Scientist: The target is small ribosomal subunit protein eS19x from Arabidopsis thaliana.

Target sequence: MATGKTVKDVSPHEFVKAYAAHLKRSGKIELPLWTDIVKTGKLKELAPYDPDWYYIRAASMARKVYLRGGLGVGAFRRIYGGSKRNGSRPPHFCKSSGGVARHILQQLQTMNIVDLDTKGGRKITSSGQRDLDQVAGRIAAAV

Starting binder: DDYYKSLEEMRDLVISYLSFIKYYGYINKEQFEDIFNDYEGASLKLKKNMALALELIVMQVKARELGMTMEEFDDEEFEDWDNQ

In silico complex, binder last:
Amino acid sequence: MATGKTVKDVSPHEFVKAYAAHLKRSGKIELPLWTDIVKTGKLKELAPYDPDWYYIRAASMARKVYLRGGLGVGAFRRIYGGSKRNGSRPPHFCKSSGGVARHILQQLQTMNIVDLDTKGGRKITSSGQRDLDQVAGRIAAAV
Amino acid sequence: DDYYKSLEEMRDLVISYLSFIKYYGYINKEQFEDIFNDYEGASLKLKKNMALALELIVMQVKARELGMTMEEFDDEEFEDWDNQ
Repeated sequence: MATGKTVKDVSPHEFVKAYAAHLKRSGKIELPLWTDIVKTGKLKELAPYDPDWYYIRAASMARKVYLRGGLGVGAFRRIYGGSKRNGSRPPHFCKSSGGVARHILQQLQTMNIVDLDTKGGRKITSSGQRDLDQVAGRIAAAV
Repeated sequence: DDYYKSLEEMRDLVISYLSFIKYYGYINKEQFEDIFNDYEGASLKLKKNMALALELIVMQVKARELGMTMEEFDDEEFEDWDNQ
């Protein structure tokens, strides 16, 4: 209550790592079922698909909804979709579909961290704002 | 109520993701065909999960080809790339 530091007051990188761990510890996030197939011989030579990255992306998305409000799948496709130019990116480029973003937003909504915005997209809830700010406060206190 | 508008869109995305992964040498033609055959024979629920997992793998490949960790890739806020 007192003062605290909020999400805006801490490093985005440190916040996303801490909030991802928070989401993982909650046990409420369901990962895509394909993770066992990534470990098969068909995909073994890829770097291992790290399911913790799903939590990292979910934390990043929750932070952005907190800061901007009104973000939907289309907005996140733009944020995470990569460049339209072939400047500093690989010559062969693949657009993001937004499937992962939608999957994450639905789960954050089920956890009551975000909710539908009447103007479209998702907004942070009171419970979600408190949850994110508590994590930010812990980071600030540990510095 | 699903993550994809149609089965055709999902199939096209899976082909695109596998082509990207193959282009950068992470899978060969035989692996591409084996994975796609598994996709074609999968239930609708499994097809959706395969498409999601492949999208995540594509994101990881993108980060590697840019010389970034996944944390750096997520922290870059690629808005300048998208707002051209």

The structures and binding effects are computed, not measured, and may be mistaken.

True or false: changing the binder's aspartate 82 to methionine would favor binding.

Colleague: Probably false; the prediction leans toward weaker binding. Asp82, in helix 4, rests against the target's Arg78 and hydrogen bonds to the backbone of its Ile79. Methionine gives up that bond and meets target Arg68 in a shifted pose, which may be a poor trade. The starting design remains the running best.

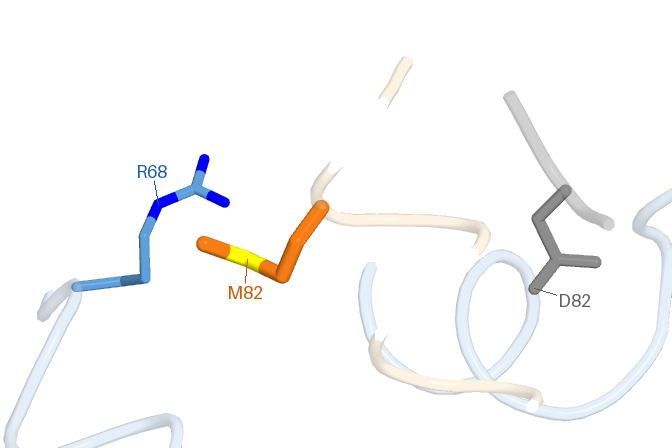
Aspartate 82 to methionine, with the old side chain overlaid in gray, the new one in orange and target Arg68 in blue. In every panel, a dashed line is a polar contact in that particular model; the text counts only contacts that most of the models share.

Scientist: I'm deciding whether to order the tyrosine 17 to phenylalanine mutant. Does it bind better or worse than the running best?

Colleague: Far worse; predicted binding drops sharply. Tyr17, in helix 1, lies against target Cys94 and hydrogen bonds to target Ser97. Phenylalanine keeps the ring but lacks the hydroxyl, and the mutant has no reliable placement on the target. That suggests the hydroxyl helps seat this helix.

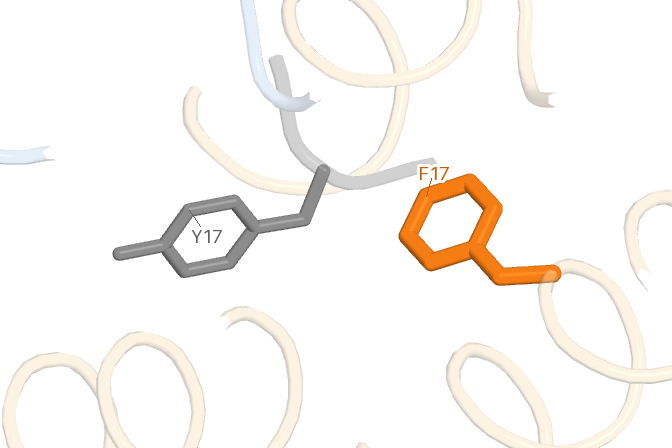
Tyrosine 17 to phenylalanine, with the old binder overlaid on the new pose and no target residue near enough to draw.

Scientist: Is glutamate 55 to serine something I'd regret ordering?

Colleague: Probably; modelled binding gets much worse. Glu55, in helix 3, touches target Val100 and hydrogen bonds to its backbone and to target Ser97. With serine, no convincing pose emerges. It is presumably too short to reach the groups that the carboxylate engages.

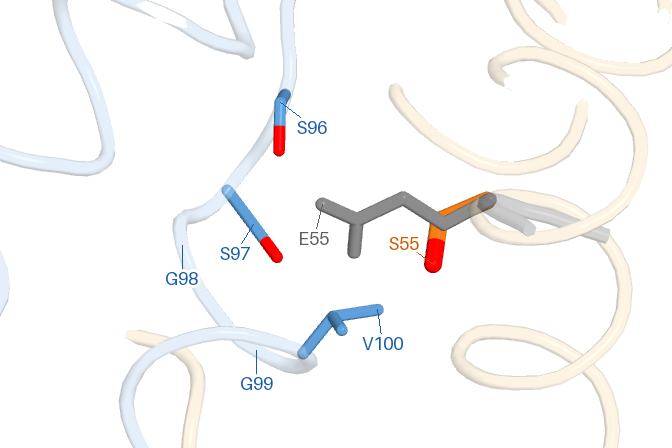
Glutamate 55 to serine, beside the target stretch from Ser96 to Val100.

Scientist: How's binding affected by aspartate 74 to valine?

Colleague: It isn't, really, in the prediction, so the running best stays. Asp74, in helix 4, forms a hydrogen bond with target Trp53 and a salt bridge with target Arg57. Valine instead leans on target Ile56 as the pose shifts. The hydrophobic contact may offset the lost polar ones.

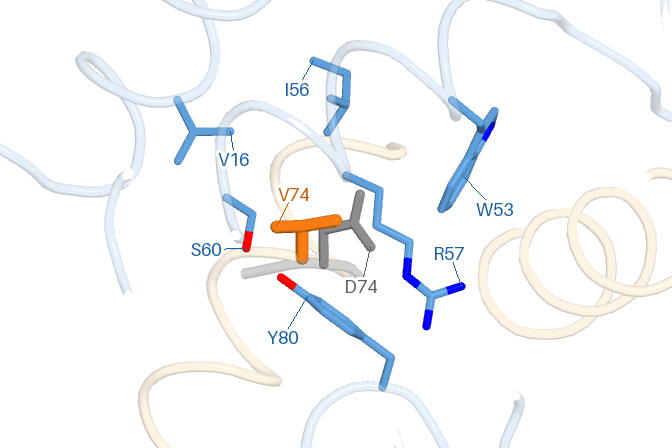
Aspartate 74 to valine, among target residues including Trp53, Ile56 and Arg57.

Scientist: True or false: relative to the running best, tyrosine 3 to proline would favor binding.

Colleague: True, as predicted, and this becomes the running best. Tyr3, in the binder's opening loop, contacts the target's Arg102, His103 and Gln106, hydrogen bonding to the last. Proline sits against target Gly99 and His103, and its backbone bonds to target Arg102. The backbone of binder Asp1 now bonds to target Gln106. A smaller side chain may let the loop's main chain approach these partners.

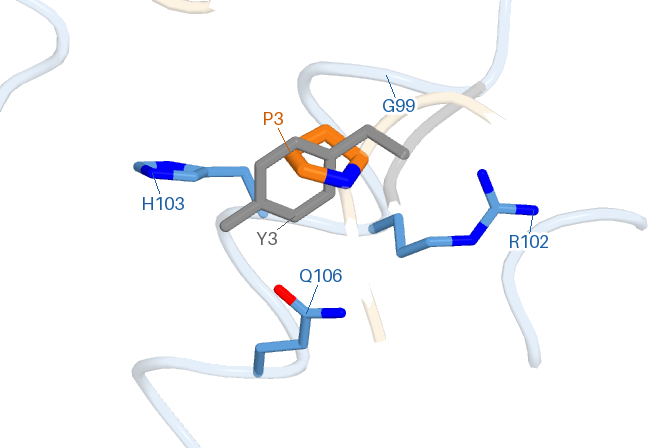
Tyrosine 3 to proline, with target Gly99, Arg102, His103 and Gln106.

Scientist: Suppose I order glutamate 55 to tyrosine. Does it bind better or worse than the new running best?

Colleague: Much worse, according to the prediction. Where glutamate bonds to target Ser97 and the backbone of target Val100, tyrosine leaves the binder without a dependable pose. Neither a small nor a bulky hydroxyl-bearing residue substitutes, so glutamate's charge and shape both plausibly matter.

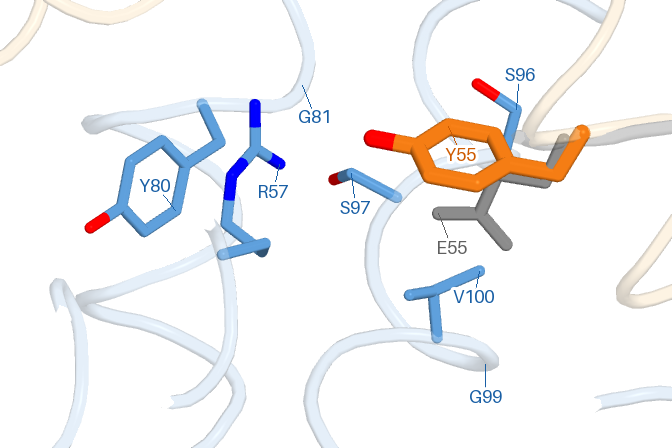
Glutamate 55 to tyrosine, with target residues including Arg57, Tyr80, Ser97 and Val100.

Scientist: Would I regret ordering leucine 46 to histidine?

Colleague: Probably; binding is expected to get worse. Leu46, in helix 3, only grazes the target's Trp34 and Asp36. The more polar histidine settles against that aspartate, but the pose moves and binder Pro3 loses its backbone bond to target Arg102. The cost may lie in that wider rearrangement.

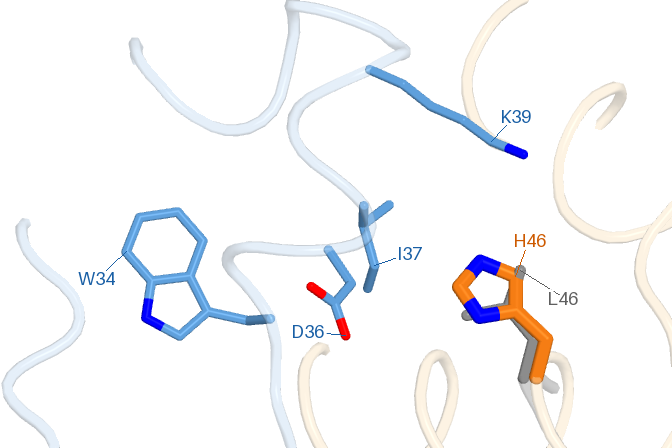
Leucine 46 to histidine, near target Trp34, Asp36, Ile37 and Lys39.

Scientist: How's binding affected by methionine 70 to proline?

Colleague: Negatively, in the model. Met70, in helix 4, nestles against the target's Trp53 and Ile56. Proline keeps both contacts and adds a backbone hydrogen bond to target Arg57, but the pose shifts and binder Asp74 loses contacts with target Ile56 and Arg57. Proline lacks the amide hydrogen that helices rely on, so it may distort this one.

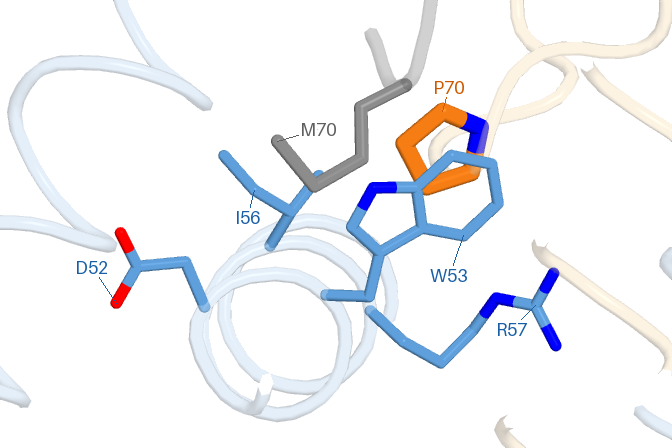
Methionine 70 to proline, with target Asp52, Trp53, Ile56 and Arg57.

Scientist: True or false: proline 3 to leucine would favor binding.

Colleague: True, though the predicted gain is slight; leucine is carried forward. It retains proline's backbone bond to target Arg102 and contact with target His103, while trading contact with target Gly99 for packing against that arginine. Proline's ring therefore seems unnecessary. Both residues that outdo tyrosine share the backbone bond.

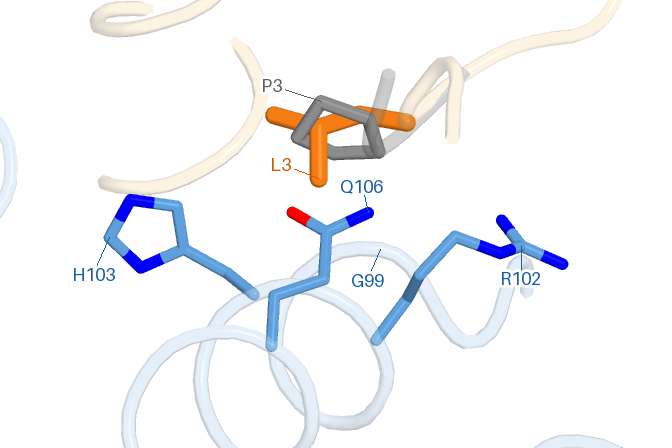
Proline 3 to leucine, with target Gly99, Arg102, His103 and Gln106.

Scientist: I'm considering glutamate 77 to tyrosine. Better or worse than the running best?

Colleague: Slightly better in predicted binding, so it joins Leu3 in the running best. Glu77, in helix 4, has no consistent partner, whereas tyrosine lies against target Arg85. Aromatic rings pair well with arginine, which may explain the gain. It comes even though binder Glu55 loses its bond to target Ser97.

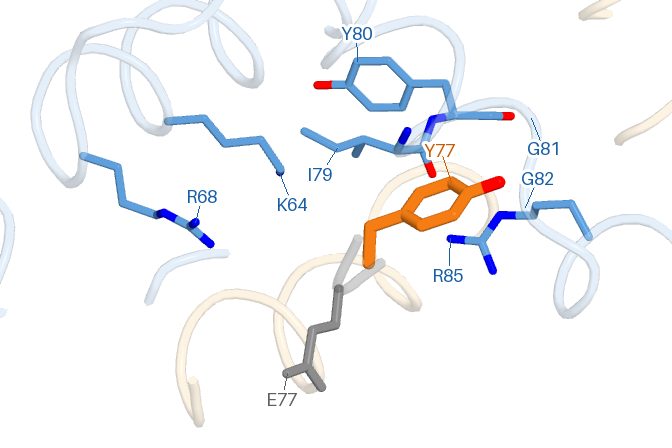
Glutamate 77 to tyrosine, with target residues including Ile79, Tyr80 and Arg85.

Scientist: Is leucine 13 to glutamine something I'd regret, binding-wise?

Colleague: Probably; computed binding gets far worse. Leu13, in helix 1, rests on the target's Lys95 and Ser97. Glutamine still touches the serine and hydrogen bonds to the lysine's backbone, but the binder shifts, losing contacts with target His103 and Trp34. Leucine's nonpolar bulk may position the helix in a way the new bond cannot.

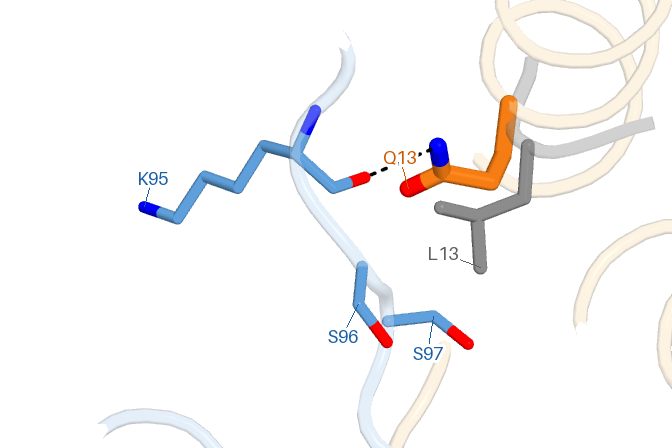
Leucine 13 to glutamine, beside target Lys95, Ser96 and Ser97.

Scientist: How's binding affected by glutamate 71 to isoleucine?

Colleague: Very negatively, by prediction. Glu71, in helix 4, touches target Ile56, and the mutant cannot be placed with confidence. That contact alone doesn't explain so large a loss.

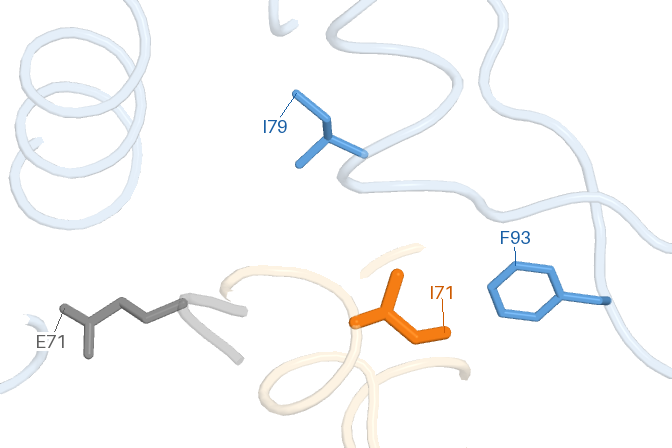
Glutamate 71 to isoleucine, with the old binder overlaid on the new pose and target Ile79 and Phe93 shown.

Scientist: True or false: aspartate 82 to leucine would favor binding.

Colleague: False; it is predicted to disfavor binding. In the running best, Asp82 forms a salt bridge with target Arg63. Leucine cannot, and it meets the target's Arg68 and Tyr80 in an altered pose. Together with the methionine mutant, this suggests the position is better served by polar bonding than by hydrophobic packing.

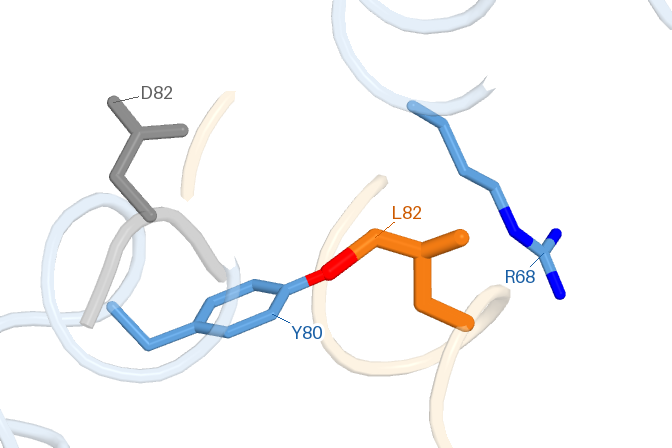
Aspartate 82 to leucine, with the old binder overlaid on the new pose beside target Arg68 and Tyr80.

Scientist: If I order tyrosine 77 to aspartate, does it bind better or worse?

Colleague: Neither; predicted binding is about the same, and tyrosine stays. Aspartate exchanges the contact with target Arg85 for a salt bridge to target Arg57 and contact with target Tyr80, apparently an even trade. Binder Tyr17 also loses its bond to target Ser97, so that bond may not fully explain the phenylalanine result.

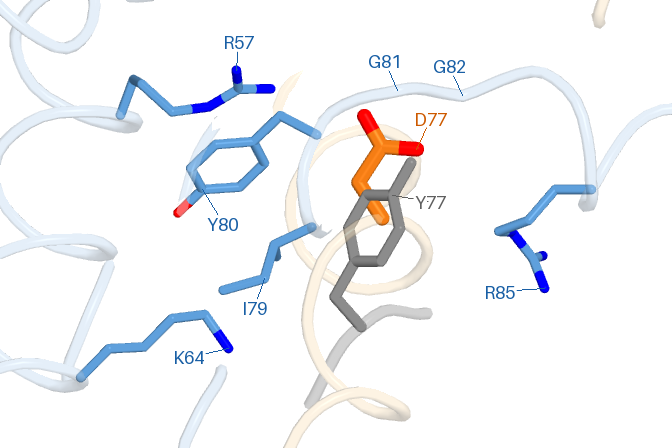
Tyrosine 77 to aspartate, with target residues including Arg57, Tyr80 and Arg85.

Scientist: Which design is best overall?

Colleague: The one carrying tyrosine 3 to leucine and glutamate 77 to tyrosine. It is predicted to bind far better than the start, with moderate confidence in its interface.

Final binder: DDLYKSLEEMRDLVISYLSFIKYYGYINKEQFEDIFNDYEGASLKLKKNMALALELIVMQVKARELGMTMEEFDDEYFEDWDNQ

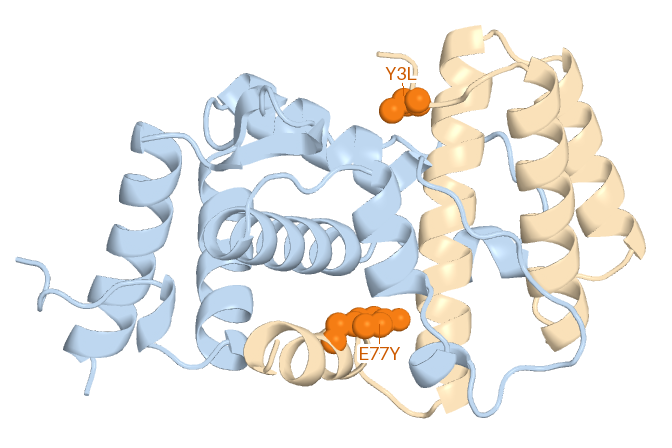
The final complex, with the target in pale blue, the binder in pale orange and its changed side chains, Leu3 and Tyr77, as orange spheres.

Scientist: So what does this target want from a binder?

Colleague: The predictions favor holding the target's Cys94 to Val100 stretch with a nonpolar Leu13, a hydroxyl-bearing Tyr17 and the long carboxylate of Glu55. At binder position 3, they favor leucine or proline, with the backbone bonding to target Arg102.

In the binder's helix 4, they favor keeping Met70 and Glu71 by the target's Trp53 and Ile56, and an acidic Asp82 by its Arg63. Position 77 accepts tyrosine or aspartate, each reaching a target arginine, and position 74 tolerates valine.

They argue against serine or tyrosine at 55, phenylalanine at 17, polar replacements for Leu13 or Leu46, proline at 70, isoleucine at 71 and hydrophobic residues at 82. A new local contact does not ensure better predicted binding when the rest of the binder shifts.